The target is probable prefoldin subunit 5 from Drosophila melanogaster.

Target sequence: MAATPSAPAKSEMIDLTKLSPEQLIQIKQEFEQEITNVQDSLSTLHGCQAKYAGSKEALGTFQPNWENRQILVPLTSSMYVPGRVKDLNRFVIDIGTGYYIEKDLEGSKDYFKRRVEYVQEQIEKIEKIHLQKTRFYNSVMSVLEMKQAAAAKLQSQQQSQPAVTQSS

Starting minibinder sequence: DYYPLLLELAEKMKRVLANIEPDVKVSEDSVSFILKPPKKGGSTTTLRFVPKSENIFDLYIYPEGGPGLTFEVTKEDLEKLFEKH

Computed backbone of the complex, before any changes:
């Protein structure tokens, strides 16, 4: 994923009016790509949050009488083997890089709750960046439209007012 | 102790899971199968079998980033699975 550069939107509205239409079009295109990248990041973060929330919810459905029950254990989405649930209060969580932690049911619920909250914080940070970039993009579009309108008006005046001979 | 049993399990399970091409890791005390997700961008799942006797395994299942559970499975039930596939 490409790095997201800082947008200079807040203090640079005056600088935008000094840019040529060609420069504004280039900036517009760059920010369109940056906004798409930010939207993709938000989508990824929402997916992560949904996974953690789903894990927490699944843990909430466990019942004490499931211990030692014979169930069909899914090895894949289509392949099952009979097995016995061995320990309902001992969960192993893969936290990445080959490391695992072991928690009881309540500790596991808390772990995934905290993961949901952490991802929510990241989503909120990215949403602020998305808003800032969108505001800057809209400013660029505004200035570009003004310059295009001004150019069209000047061209129309020149076409409707042939060269004037000065009397003085 | 259990290494020949684990090698046998590795071969049979690898055959049954050939369509997803798992990464297989065999050690002195366990065999692990790292399953690729069915769709790109999904999470891997690890199946780890730890023998407790000639006929009984502890089976650990941990989806990436999710809670892992422990089950007890038997060699006989695994063999029935292998016969179906």
């Amino acid at each position: 994923m490409a790095a997201t550069p800082s947008a200079p939107a807040k203090s640079e509205m005056i600088d935008l009016t000094k840019l040529s239409p060609e420069q504004l079009i280039q900036i517009k295109q760059e920010f369109e790509q940056e906004i798409t990248n930010v939207q993709d990041s938000l989508s990824t973060l929402h997916g992560c949050q949904a996974k953690y929330a789903g894990s927490k919810e699944a843990l909430g459905t466990f019942q004490p009488n499931w211990e030692n029950r014979q169930i069909l254990v899914p090895l894949t989405s289509s392949m099952y083997v009979p097995g016995r649930v061995k320990d309902l209060n001992r969960f192993v969580i893969d936290i990445g890089t080959g490391y695992y932690i072991e928690k009881d049911l309540e500790g596991s619920k808390d772990y995934f709750k905290r993961r949901v909250e952490y991802v929510q914080e990241q989503i909120e940070k990215i949403e602020k960046i998305h808003l800032q970039k969108t505001r800057f993009y809209n400013s660029v579009m505004s200035v570009l439209e003004m310059k295009q309108a001004a150019a069209a008006k000047l061209q129309s005046q020149q076409q409707s007012q042939p060269a004037v001979t000065q009397s003085s | 102790d259990y290494y020949p049993l684990l090698l046998e399990l590795a071969e049979k399970m690898k055959r049954v899971l050939a369509n997803i091409e798992p990464d297989v890791k065999v050690s002195e005390d366990s065999v692990s199968f790292i399953l690729k997700p069915p769709k790109k961008g999904g999470s891997t799942t690890t199946l780890r079998f730890v023998p407790k006797s000639e006929n009984i395994f502890d089976l650990y299942i941990y989806p990436e980033g999710g809670p892992g559970l422990t089950f007890e499975v038997t060699k006989e039930d695994l063999e029935k699975l292998f016969e179906k596939h």

All structures and effects on binding described here are computational estimates, and none has been tested by experiment.

The first round makes the change G68->V in a binder loop, where the glycine forms a backbone hydrogen bond with target V92. The modelled interaction gets stronger, and V68 enters the parent sequence, the best design so far. The hydrogen bond persists, and valine adds no clear contact that explains the gain. Its branched side chain may favor the extended backbone needed to pair with a target strand.

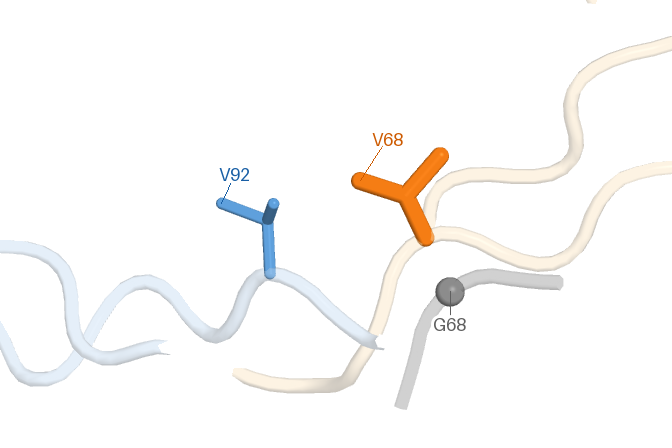
G68->V beside target V92, with the old residue in gray, the new one in orange and the target in blue. Throughout, dashed lines are the polar contacts of just the one model drawn; some don't hold up in repeat predictions, and the text doesn't count them.

Next, P67->W replaces the neighboring proline, which rests against target L59, F91 and F112. The change is predicted to diminish binding and is dropped. Tryptophan keeps those partners, reaches target A58 and F62, and hydrogen-bonds to target S55. The contacts alone do not explain the loss, although the double ring may be awkward to accommodate.

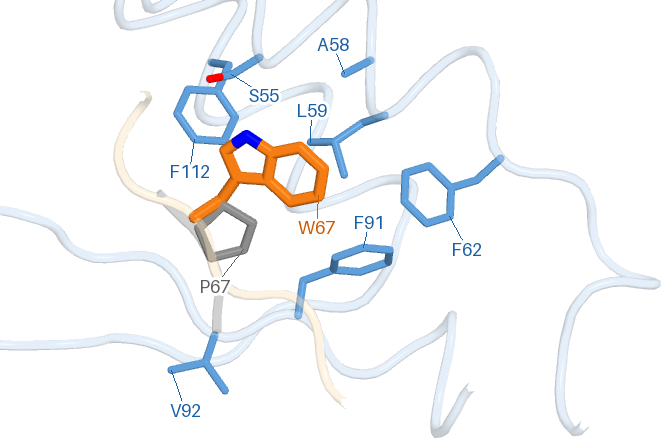
P67->W among target S55, A58, L59, F62, F91 and F112.

Round three tries G66->M in the same loop, where glycine only grazes target S55, V92, I93, D94 and F112. The calculation strongly disfavors it, so glycine stays. Methionine lies against S55 and A58 of the target helix, and its backbone hydrogen-bonds to S55. The loop probably needs the small size or backbone freedom of glycine here.

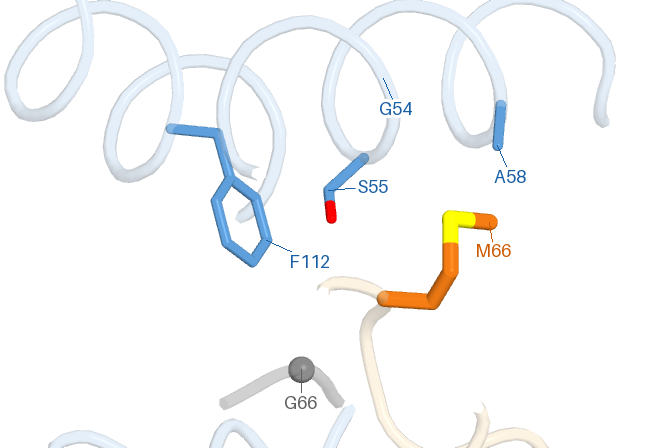
G66->M near target G54, S55, A58 and F112.

In round four, Y62->W alters a residue on the binder's fourth strand that has no consistent target contact in the parent sequence. This is predicted to boost binding and is carried forward. Tryptophan lies against target D94, while binder G66 gains a backbone hydrogen bond to D94 and binder P67 meets target S55. The larger ring may help seat the adjacent loop.

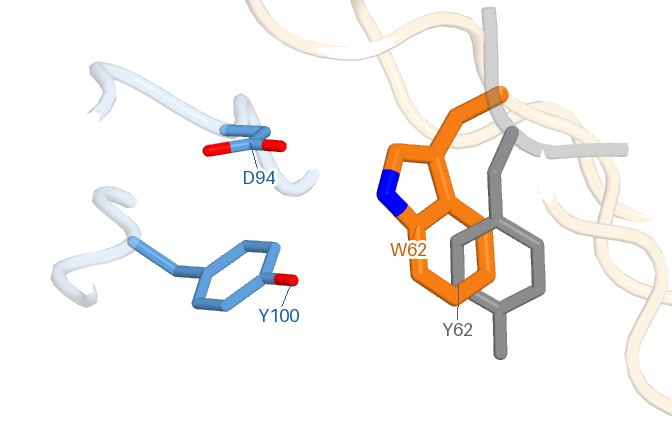
Y62->W beside target D94 and Y100.

F71->Y then adds a hydroxyl to a ring on the binder's fifth strand that contacts target I71, V73, R84 and V85. Predicted binding is about the same, and the parent sequence keeps phenylalanine. Tyrosine touches the same residues, suggesting that this largely nonpolar patch tolerates the hydroxyl without benefiting from it.

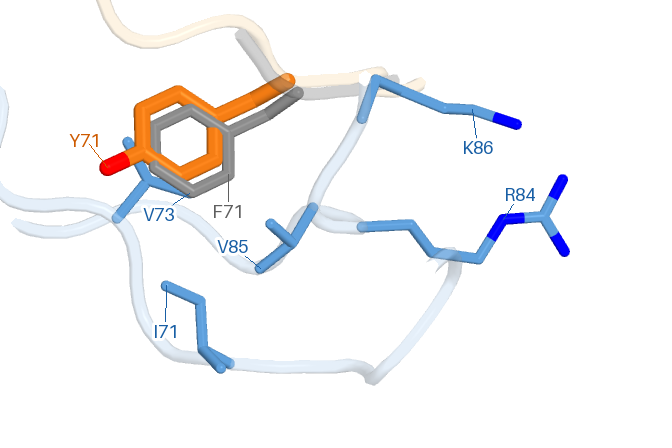
Binder F71->Y against target I71, V73, R84 and V85.

Round six tests W62->R, replacing the tryptophan that leans on target D94. The calculation shows no real preference, and tryptophan remains. Arginine forms a salt bridge with D94 and a hydrogen bond to target Y100, but the backbone bond from binder G66 to D94 disappears, along with some loop packing. These gains and losses may cancel.

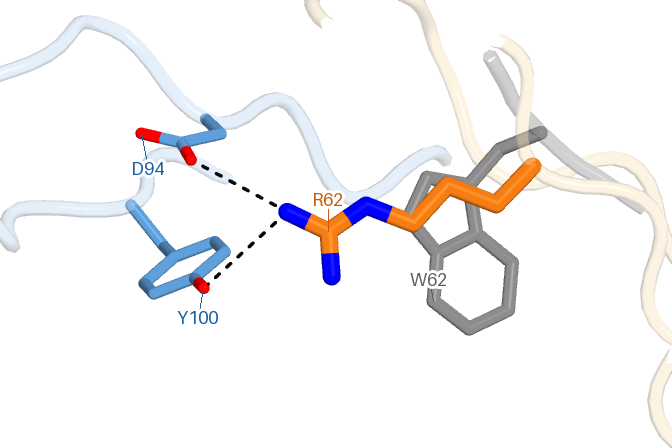
W62->R next to target D94 and Y100.

Round seven combines P67->N, V68->L and F71->Q. In the parent sequence, the proline touches target S55, L59 and F112, the valine pairs with and rests on target V92, and the phenylalanine covers the patch around target V73 and V85. The modelled interaction gets much weaker, and all three are discarded. The binder can no longer be placed reliably, so its new contacts are unknown. Putting polar amides at two hydrophobic sites is a plausible cause, though no single change can be blamed.

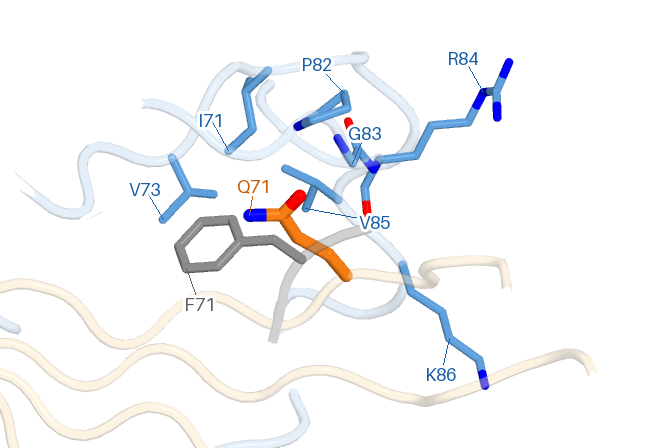
The site of binder F71->Q, with target I71, V73 and P82 through K86.

Round eight brings together L17->W, P67->M and T70->D. The leucine, in the binder's first helix, touches target M79, and the proline meets target S55, L59 and F112. The threonine, on the fifth strand, pairs with the backbone of target K86 and contacts target D87. The set is predicted to be harmful and is not kept. Tryptophan spreads over target L75, T76 and M79, methionine meets target L59, F91 and F112, and aspartate adds a salt bridge to K86. Binder F71 loses contact with target R84, which may indicate a shifted fit, but the individual effects cannot be separated.

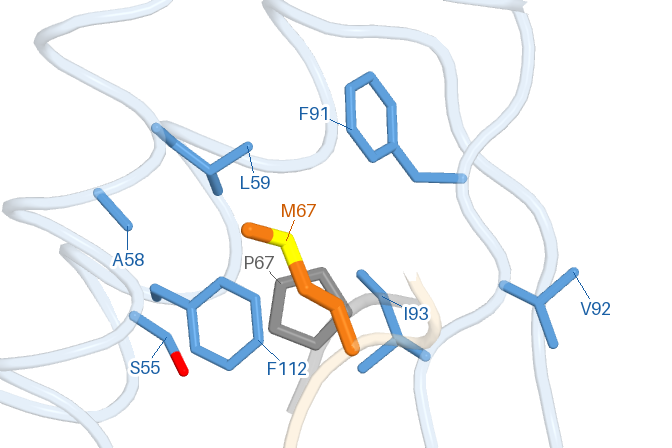
P67->M among target S55, L59, F91 and F112.

In round nine, S43->D changes a binder loop residue that only brushes target K51. The predicted effect is neutral, and serine stays. Aspartate makes a salt bridge with K51, but binder G66 loses its backbone bond to target D94. That loss, or the cost of drawing charges out of water, may offset the new attraction.

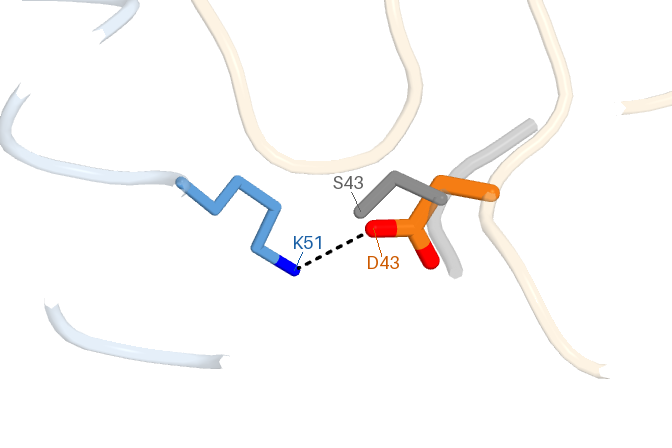
S43->D beside target K51.

Round ten applies F71->I to the binder ring that covers target I71, V73, R84 and V85. The change is predicted to diminish binding sharply and is rejected. Isoleucine touches the same residues and target G83, yet binder L17 and L47 lose their contacts with target M79 and L75, respectively, and the backbone bond from binder G66 is lost. Since tyrosine is tolerated, a broad aromatic ring seems necessary to hold the surfaces in position.

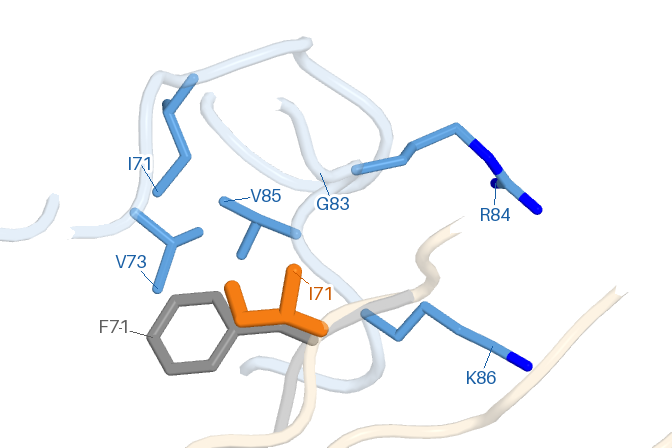
Binder F71->I against target I71, V73, G83, R84 and V85.

V68->I, D77->K and L81->K come together in round eleven. The valine pairs with target V92, while the aspartate and leucine, in the binder's second helix, touch target P82 and M79, respectively. The modelled interaction hardly changes, and the parent sequence stands. Isoleucine preserves the backbone bond and reaches target Y100. Binder K77 still meets P82, and binder K81 shifts to target Y80 and V81, hydrogen-bonding to the Y80 backbone. The long hydrocarbon stems of the lysines may replace some of the original packing.

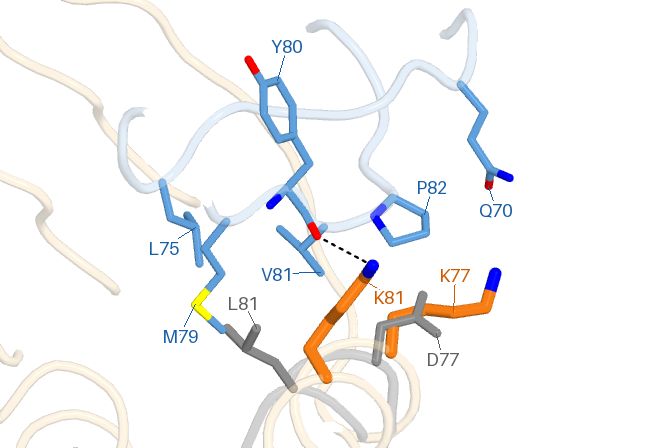
L81->K and D77->K near target M79, Y80, V81 and P82.

Round twelve introduces H85->W at the binder's C terminus, where histidine touches target M79. It is predicted to be harmless but brings no advantage, and is not adopted. Tryptophan also touches just M79, so its extra surface apparently goes unused.

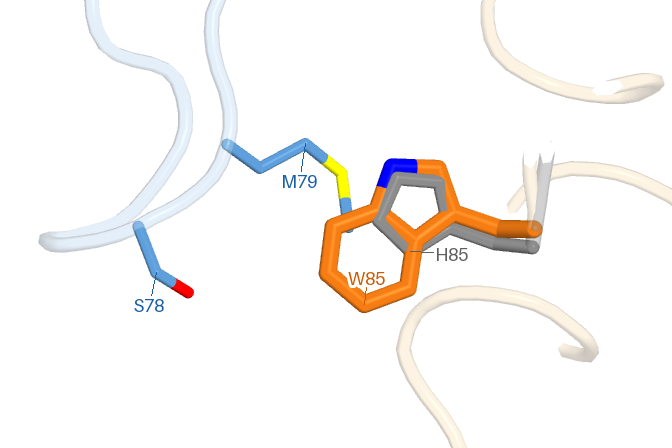
H85->W beside target S78 and M79.

With G65->V, round thirteen replaces a loop glycine whose backbone hydrogen-bonds to target D94. The calculation disfavors the change, and glycine is retained. Valine meets target K51 and Y52, and its backbone bonds to target S55 instead. Neither it nor binder G66 now bonds to D94, suggesting that the branched side chain draws the loop out of position.

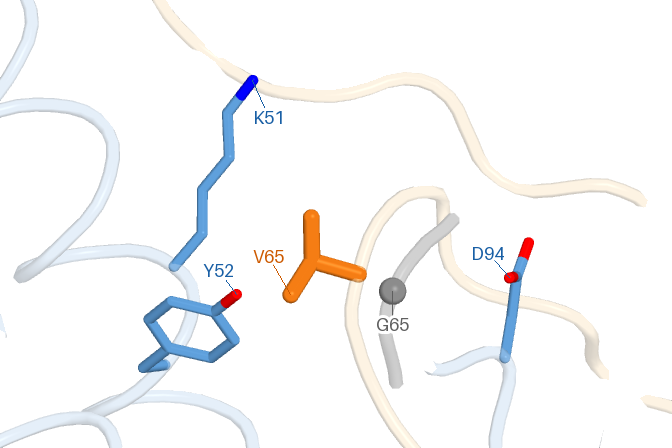
G65->V near target K51, Y52 and D94.

Round fourteen combines S43->D, Y60->K and P67->F. The serine lightly touches target K51, the fourth-strand tyrosine has no consistent target partner, and the proline rests on target S55, L59 and F112. Together they are predicted to be helpful, and all three join the parent sequence. Aspartate forms a salt bridge with K51, lysine finds no steady partner, and phenylalanine nestles among target S55, A58, L59, F62, F91 and F112. A single ring may fit this hydrophobic pocket better than the bulkier tryptophan. However, although S43->D alone is neutral, neither of the other changes is tested separately, so the gain belongs to the set.

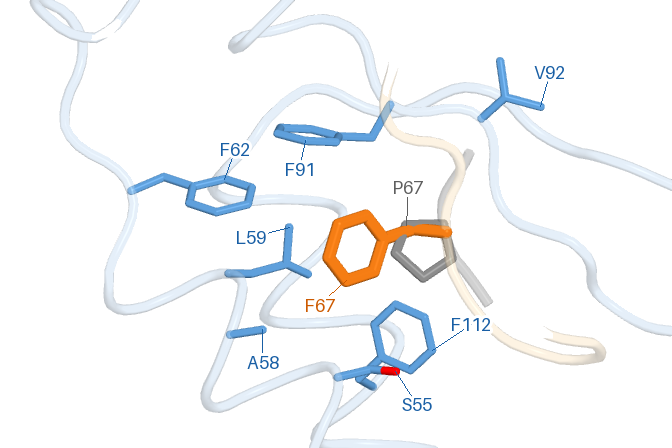
P67->F among target S55, A58, L59, F62, F91 and F112.

In round fifteen, G65->N revisits the glycine whose backbone bonds to target D94. Predicted binding holds roughly steady, and the parent sequence is unchanged. Unlike valine, asparagine preserves the bond, perhaps because it more readily adopts the turn conformations open to glycine.

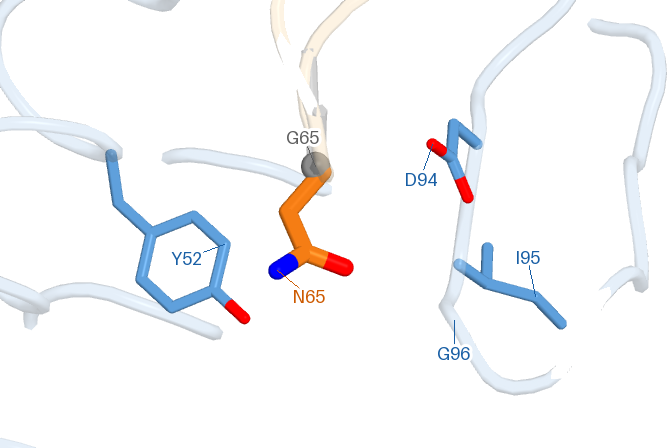
G65->N near target Y52, D94, I95 and G96.

Round sixteen makes L47->V on the binder's third strand, where leucine contacts target L75. The calculation rates the two about equally, and leucine is kept. The shorter valine scarcely reaches L75, but binder L59 now meets target V73 and L75, which may compensate.

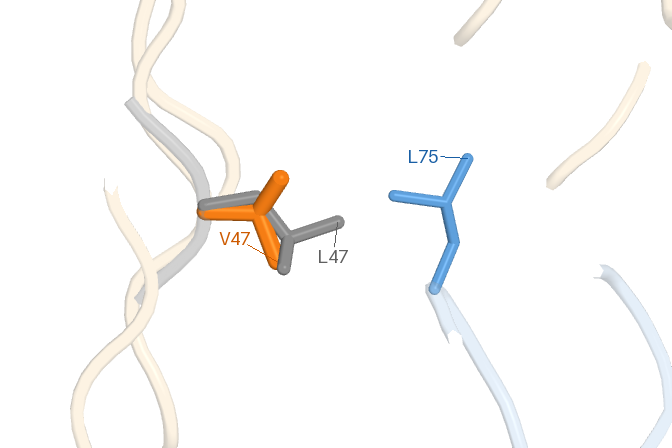
L47->V beside target L75.

The best design overall comes from round fourteen and carries S43->D, Y60->K, Y62->W, P67->F and G68->V. Its interface is modelled with confidence, and it is predicted to bind far more strongly than the starting design.

Final sequence: DYYPLLLELAEKMKRVLANIEPDVKVSEDSVSFILKPPKKGGDTTTLRFVPKSENIFDLKIWPEGGFVLTFEVTKEDLEKLFEKH

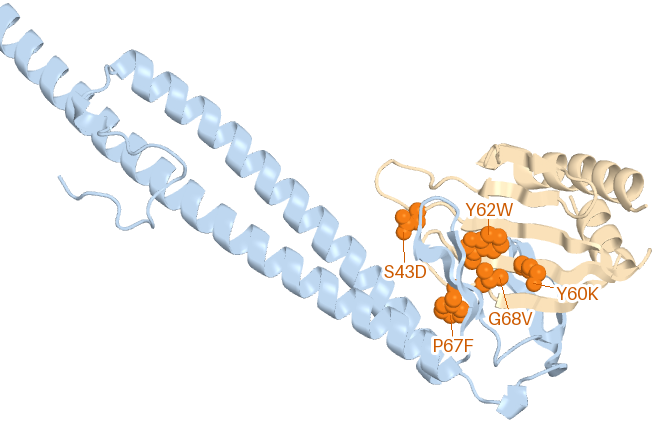
The final complex, with the target in pale blue, the binder in pale orange and side chains that differ from the start as orange spheres.

Against this target, the predictions favor a binder whose residues 65 to 72 hydrogen-bond through their backbone to target D94, V92, K86 and R84. Within that stretch, they favor phenylalanine or tyrosine at 71 and a beta-branched residue such as valine at 68. The best combination also places phenylalanine at 67, in the pocket around target L59, F91 and F112. Nearby, binder position 62 does about equally well with tryptophan or arginine facing target D94. Contacts around target L75, M79 and P82 appear more tolerant of change, and a salt bridge to target K51 adds little alone.

The predictions argue against isoleucine at binder position 71, tryptophan at 67, and the combination that puts polar amides at both. They also favor keeping glycine at 66, and glycine or asparagine over valine at 65. In this loop, a side chain that reaches more of the target can still weaken the modelled interaction.